Student: The target is a phosphopantetheine binding protein from Eubacteriales, and the site is a largely helical surface mixing hydrophobic and charged residues. The binder is an antibody Fv, numbered sequentially along each chain.

Target: MQLTDDMILSLIANACGTPRALEEGMDLIESGLMDSLARITLFEGLEDLGVELSPTQLAPDALRSAPAILAAVHAAL

Starting design: VH: QVQLVQSGAEVKKPGASVKVSCKAFGYDITRHILHWVRQAPGQGLEWVGWILPNIGRTKYAQKFQGRVTMTRDTSISTAYMELSRLRSDDTAVYYCARQGSDGFYDYLDVWGQGTMVTVSS VL: DIQMTQSPSSVSASVGDRVTIACRASQDIGDDLNWYQQRPGKAPQLLIYAADTLYSGVPSRFSGSGSGTDFTLTINSLQPEDFATYYCQQYDWRRFTFGGGTKLEIK

How do they meet?

Tutor: Every structure and outcome here is computed, not measured. Heavy-chain Ile33, Trp50 and Leu52 cover the patch around target Leu37 and Ile40, and light-chain Trp93 reaches target Phe43. Heavy-chain Arg31 and Arg57 pair with target acids, while CDR-H3 lies against target Arg39.

Student: Can I order heavy-chain I55R/G103P without worrying about losing binding?

Tutor: Yes, predicted binding improves, and this becomes the incumbent, the design that further mutations build on. Heavy-chain Arg55 rests on target Thr41 and hydrogen-bonds to the backbone of target Asn14. Heavy-chain Pro103 keeps glycine's backbone bond to target Arg39 and adds packing against target Ile29. Heavy-chain Gly100 and Ser101 gain backbone bonds to target Ser36, perhaps because proline stiffens the loop. This round alone cannot apportion credit.

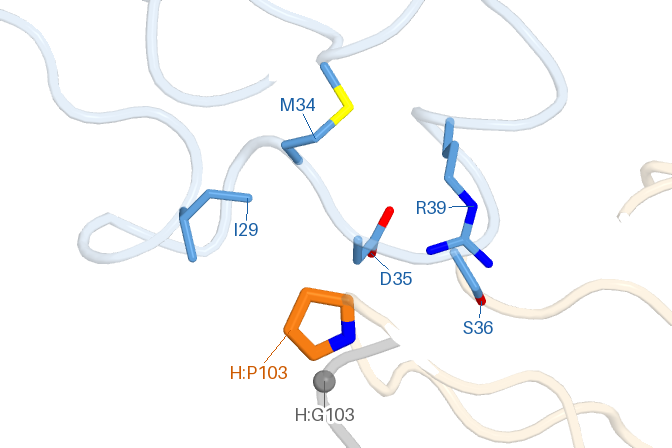
Heavy-chain G103P, with the old residue gray, the new one orange, and target residues including Ile29, Ser36 and Arg39 blue. These views use one predicted model apiece and draw its polar contacts as dashes; the text counts only contacts that most of the models share.

Student: Is heavy-chain N54D/Q99L/P103G/F104I expected to increase affinity?

Tutor: No; a large decrease is expected. Heavy-chain positions 54 and 99 stay marginal, and Ile104 keeps phenylalanine's partners. Heavy-chain Gly103, however, loses target Ile29, and the loop's backbone bonds to target Ser36 disappear, as does a salt bridge to target Asp48. A looser loop may contribute.

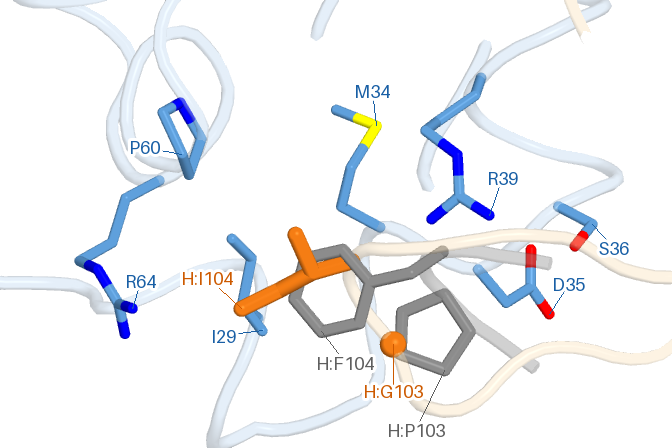
Heavy-chain P103G/F104I beside target Ile29, Ser36, Arg39 and Pro60.

Student: Is it true that heavy-chain Q99N/D102Y/P103G/F104I would leave binding unaffected?

Tutor: No, predicted binding drops. Heavy-chain Tyr102 takes over proline's contact with target Ile29 and hydrogen-bonds to target Glu30. But the binder shifts, separating heavy-chain Trp50 from target Ile40 and heavy-chain Arg57 from target Asp48, which may outweigh those gains.

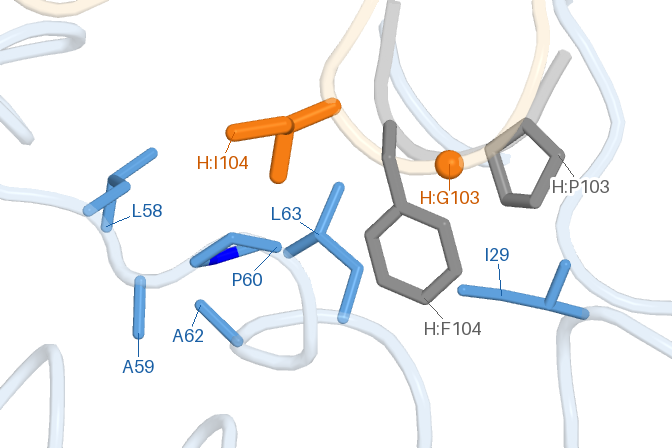
Heavy-chain P103G/F104I near target Ile29, Leu58, Pro60 and Leu63, with the old binder superimposed on the new pose.

Student: Does heavy-chain D106Q improve binding?

Tutor: No, it makes modelled binding worse. Heavy-chain Asp106 forms a salt bridge with target Arg39, whereas neutral glutamine finds no lasting partner. Heavy-chain Gly100 also loses its bond to target Ser36. This lone mutation suggests that the charge pairing matters.

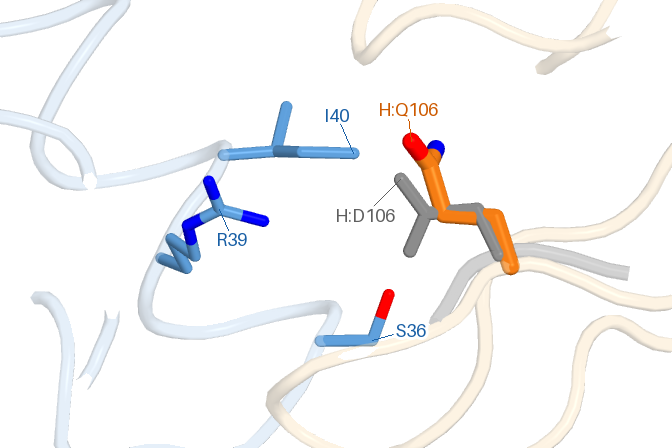
Heavy-chain D106Q with target Ser36, Arg39 and Ile40.

Student: Can I order heavy-chain W50L/R55L/S101H/F104I without risking binding?

Tutor: No, binding is predicted to fall sharply. Heavy-chain Trp50 spans target Ile40 and Glu44, a reach the smaller leucine apparently lacks. Heavy-chain Leu55 gives up the bond to target Asn14, and heavy-chain Ile104 loses target Ile29. Heavy-chain His101 preserves the backbone bond to target Ser36, so lost packing seems the likelier cause.

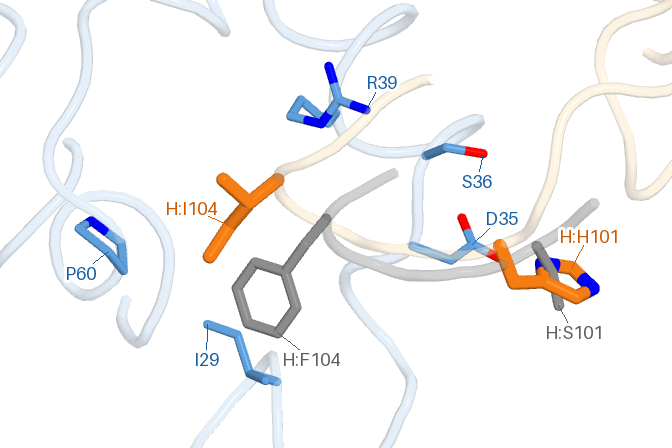
Heavy-chain S101H/F104I near target Ile29, Ser36 and Pro60.

Student: Is heavy-chain D102H/F104L expected to raise affinity?

Tutor: No; a decrease is expected. Heavy-chain position 102 only grazes the target either way. Heavy-chain Leu104 retains target Ile29 but loses target Pro60, suggesting that it covers this hydrophobic patch less well than phenylalanine's ring.

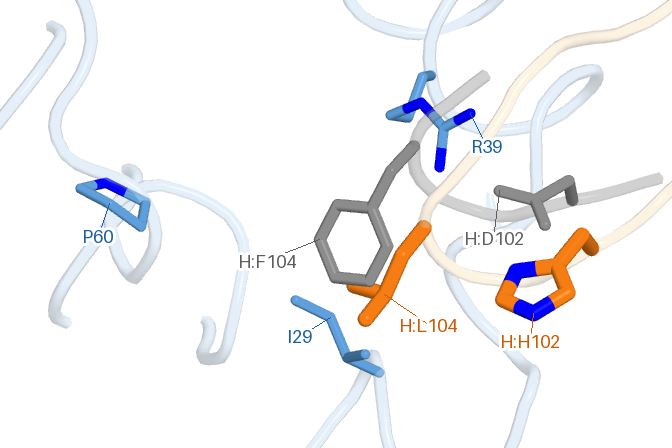
Heavy-chain D102H/F104L with target Ile29, Arg39 and Pro60.

Student: Would heavy-chain H32V/N54D/P103G with light-chain Y55H leave binding unaffected?

Tutor: No, computed binding drops steeply, and the binder repositions. Heavy-chain positions 32 and 54 lose their faint contact with target Leu37, while light-chain position 55 has no stable contact before or after. With proline gone, its packing against target Ile29 and the loop's backbone bonds to target Ser36 vanish, again consistent with a looser loop.

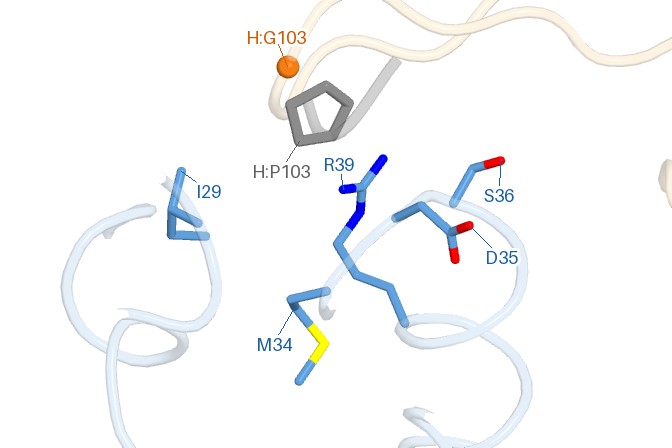
Heavy-chain P103G beside target Ile29, Ser36 and Arg39.

Student: Does heavy-chain W50M/K59R/F104Y/Y105R improve binding?

Tutor: No, predicted binding worsens. Heavy-chain Arg59 gains salt bridges to target Glu44 and Glu47, heavy-chain Tyr104 hydrogen-bonds to the backbone of target Pro60, and heavy-chain Arg105 stays peripheral. Yet heavy-chain Met50 loses tryptophan's hold on target Ile40 and Glu44. The added polar contacts may not repay that loss.

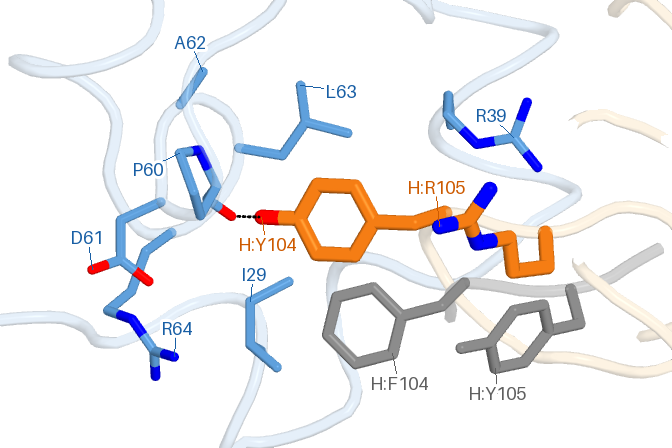
Heavy-chain F104Y/Y105R near target Ile29, Arg39, Pro60 and Leu63.

Student: Can I order heavy-chain S101N/D102H without losing binding?

Tutor: Yes, binding is expected to hold steady, though the incumbent stays. Heavy-chain Asn101 trades a backbone bond to target Ser36 for packing against target Asp35, apparently an even exchange. Heavy-chain His102 only brushes the surface.

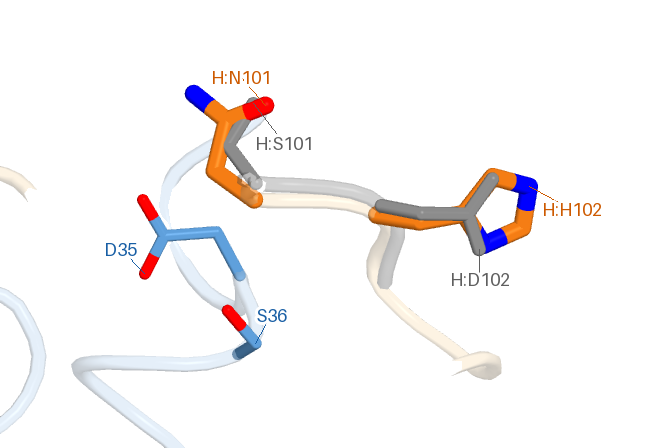
Heavy-chain S101N/D102H beside target Asp35 and Ser36.

Student: Is heavy-chain L52I/D102H expected to increase affinity?

Tutor: No; essentially no change is expected, so the pair is not adopted. Heavy-chain Ile52 keeps target Leu37 but loses target Ile40, while the backbone of heavy-chain His102 bonds to target Arg39. With other contacts appearing elsewhere, gains and losses may cancel.

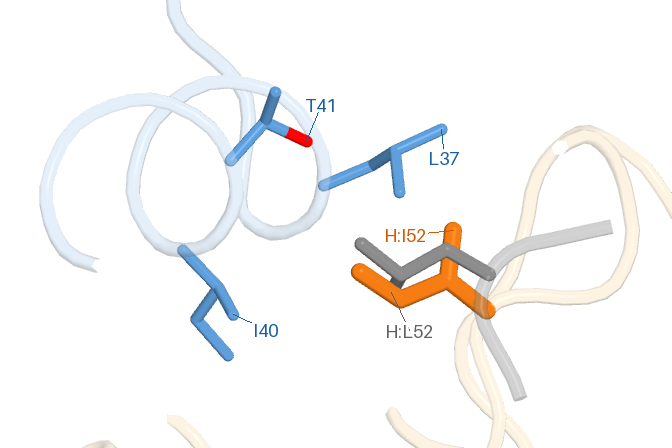
Heavy-chain L52I with target Leu37, Ile40 and Thr41.

Student: Is it true that heavy-chain R55I would leave binding unaffected?

Tutor: No, predicted binding rises, giving a new incumbent. Restoring isoleucine removes the bond to target Asn14 and most contact with target Thr41, while light-chain Trp93 gains target Ser54. Those contacts do not readily explain the rise. However, only heavy-chain G103P now differs from the start, so proline earns the credit for the gain so far.

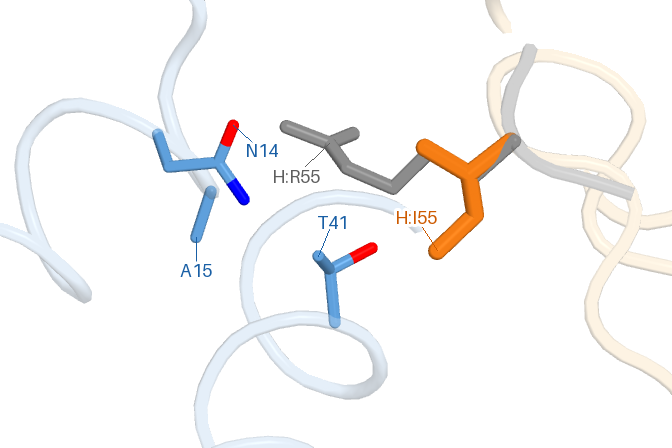
Heavy-chain R55I near target Asn14, Ala15 and Thr41.

Student: Does heavy-chain F104L improve binding?

Tutor: No, it weakens modelled binding. Phenylalanine lies against target Ile29, whereas leucine merely skims target Arg39, and light-chain Trp93 loses target Ser54. Both side chains are hydrophobic, so the ring's size and shape probably matter.

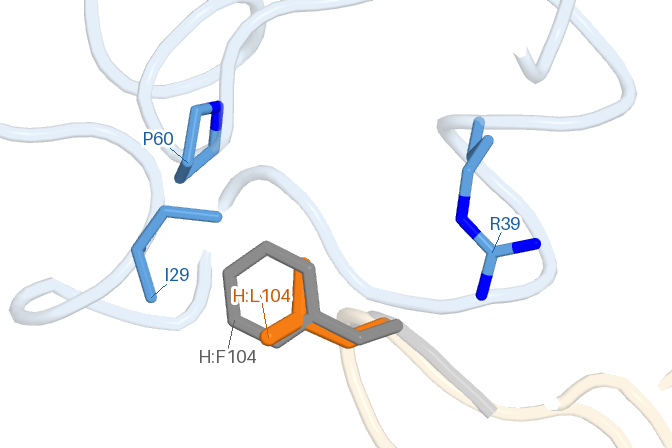
Heavy-chain F104L beside target Ile29, Arg39 and Pro60.

Student: Can I order heavy-chain I33V/L52I/Q99L/D102H without worrying about binding?

Tutor: Yes, binding is predicted to improve, and this becomes the incumbent. Heavy-chain His102 gains a backbone bond to target Arg39. Heavy-chain Val33 keeps target Leu37 but loses target Ile40, and heavy-chain Ile52 and Leu99 make only glancing contact. With packing reduced, the contacts explain the gain poorly, and no single mutation can claim it.

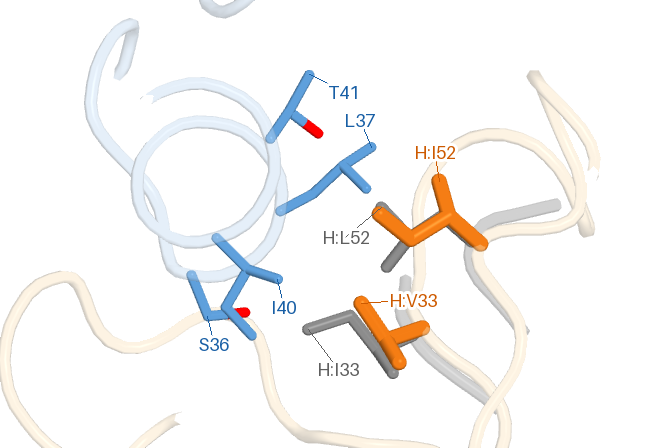
Heavy-chain I33V/L52I with target Ser36, Leu37, Ile40 and Thr41.

Student: Is heavy-chain W50Y/I52Y/P103E/F104L expected to increase affinity?

Tutor: No; a large decrease is expected. The binder cannot be placed reliably, so its new contacts are unknown. Heavy-chain Trp50, Pro103 and Phe104 together cover target Ile40, Glu44, Ile29 and Pro60 in the incumbent, and replacing them at once plausibly removes too much support.

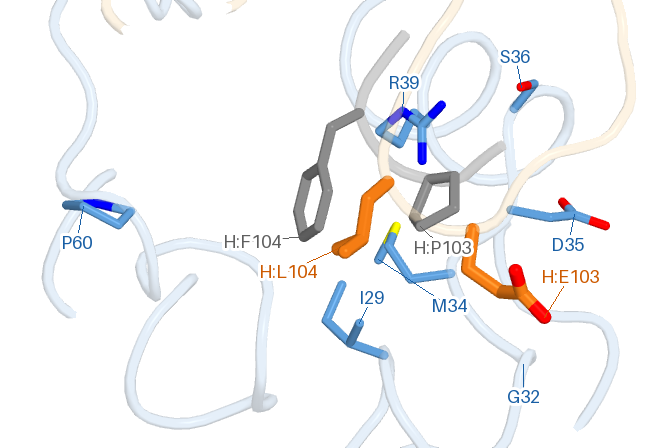
Heavy-chain P103E/F104L with target Ile29, Ser36, Arg39 and Pro60.

Student: Would heavy-chain H102E/P103G leave binding unaffected?

Tutor: No, predicted binding drops greatly. Heavy-chain Glu102 loses the backbone bond to target Arg39, heavy-chain Gly103 loses target Ile29, and the loop's backbone releases target Ser36. Extra packing against target Ile40 apparently cannot compensate for what may be a more flexible loop.

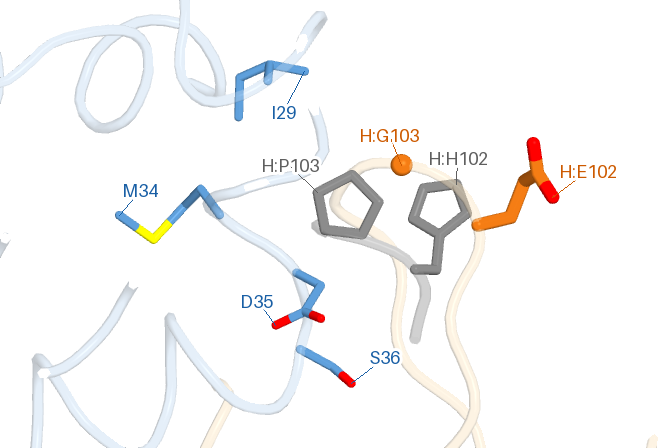
Heavy-chain H102E/P103G near target Ile29, Met34, Asp35 and Ser36.

Student: Which design comes out best overall?

Tutor: The one carrying heavy-chain I33V/L52I/Q99L/D102H/G103P. Its predicted binding is far better than the starting design's, and its interface is modelled with confidence.

Final design: VH: QVQLVQSGAEVKKPGASVKVSCKAFGYDITRHVLHWVRQAPGQGLEWVGWIIPNIGRTKYAQKFQGRVTMTRDTSISTAYMELSRLRSDDTAVYYCARLGSHPFYDYLDVWGQGTMVTVSS VL: DIQMTQSPSSVSASVGDRVTIACRASQDIGDDLNWYQQRPGKAPQLLIYAADTLYSGVPSRFSGSGSGTDFTLTINSLQPEDFATYYCQQYDWRRFTFGGGTKLEIK

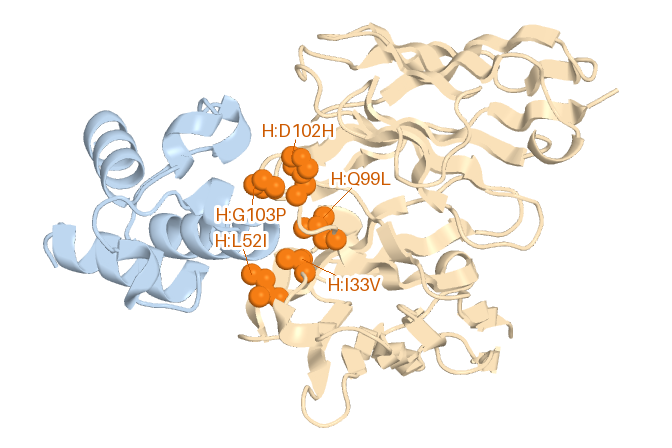
The whole final complex, with the target pale blue, the binder pale orange, and side chains that differ from the start as orange spheres.

Student: What does this target want from a binder?

Tutor: The predictions favor a CDR-H3 whose backbone bonds to target Ser36 and Arg39. The clearest preferences are heavy-chain Pro103 against target Ile29, the ring of heavy-chain Phe104 across target Ile29 and Pro60, and negatively charged heavy-chain Asp106 opposite target Arg39.

They also seem to favor a broad aromatic, heavy-chain Trp50, over target Ile40 and Glu44, although it is never changed alone. In the final model, heavy-chain Val33 meets target Leu37, and light-chain Trp93 covers target Phe43 and Pro55. Positive charges from heavy-chain Arg31, Arg57 and Lys59 and light-chain Arg94 complement the target's Asp35, Glu44, Glu47 and Asp48.

On the heavy chain, the predictions argue against glycine at 103, aliphatic replacements at 104, neutralizing 106 and probably shrinking 50. They also prefer isoleucine to arginine at 55, so an extra hydrogen bond alone is a poor reason to keep a mutation.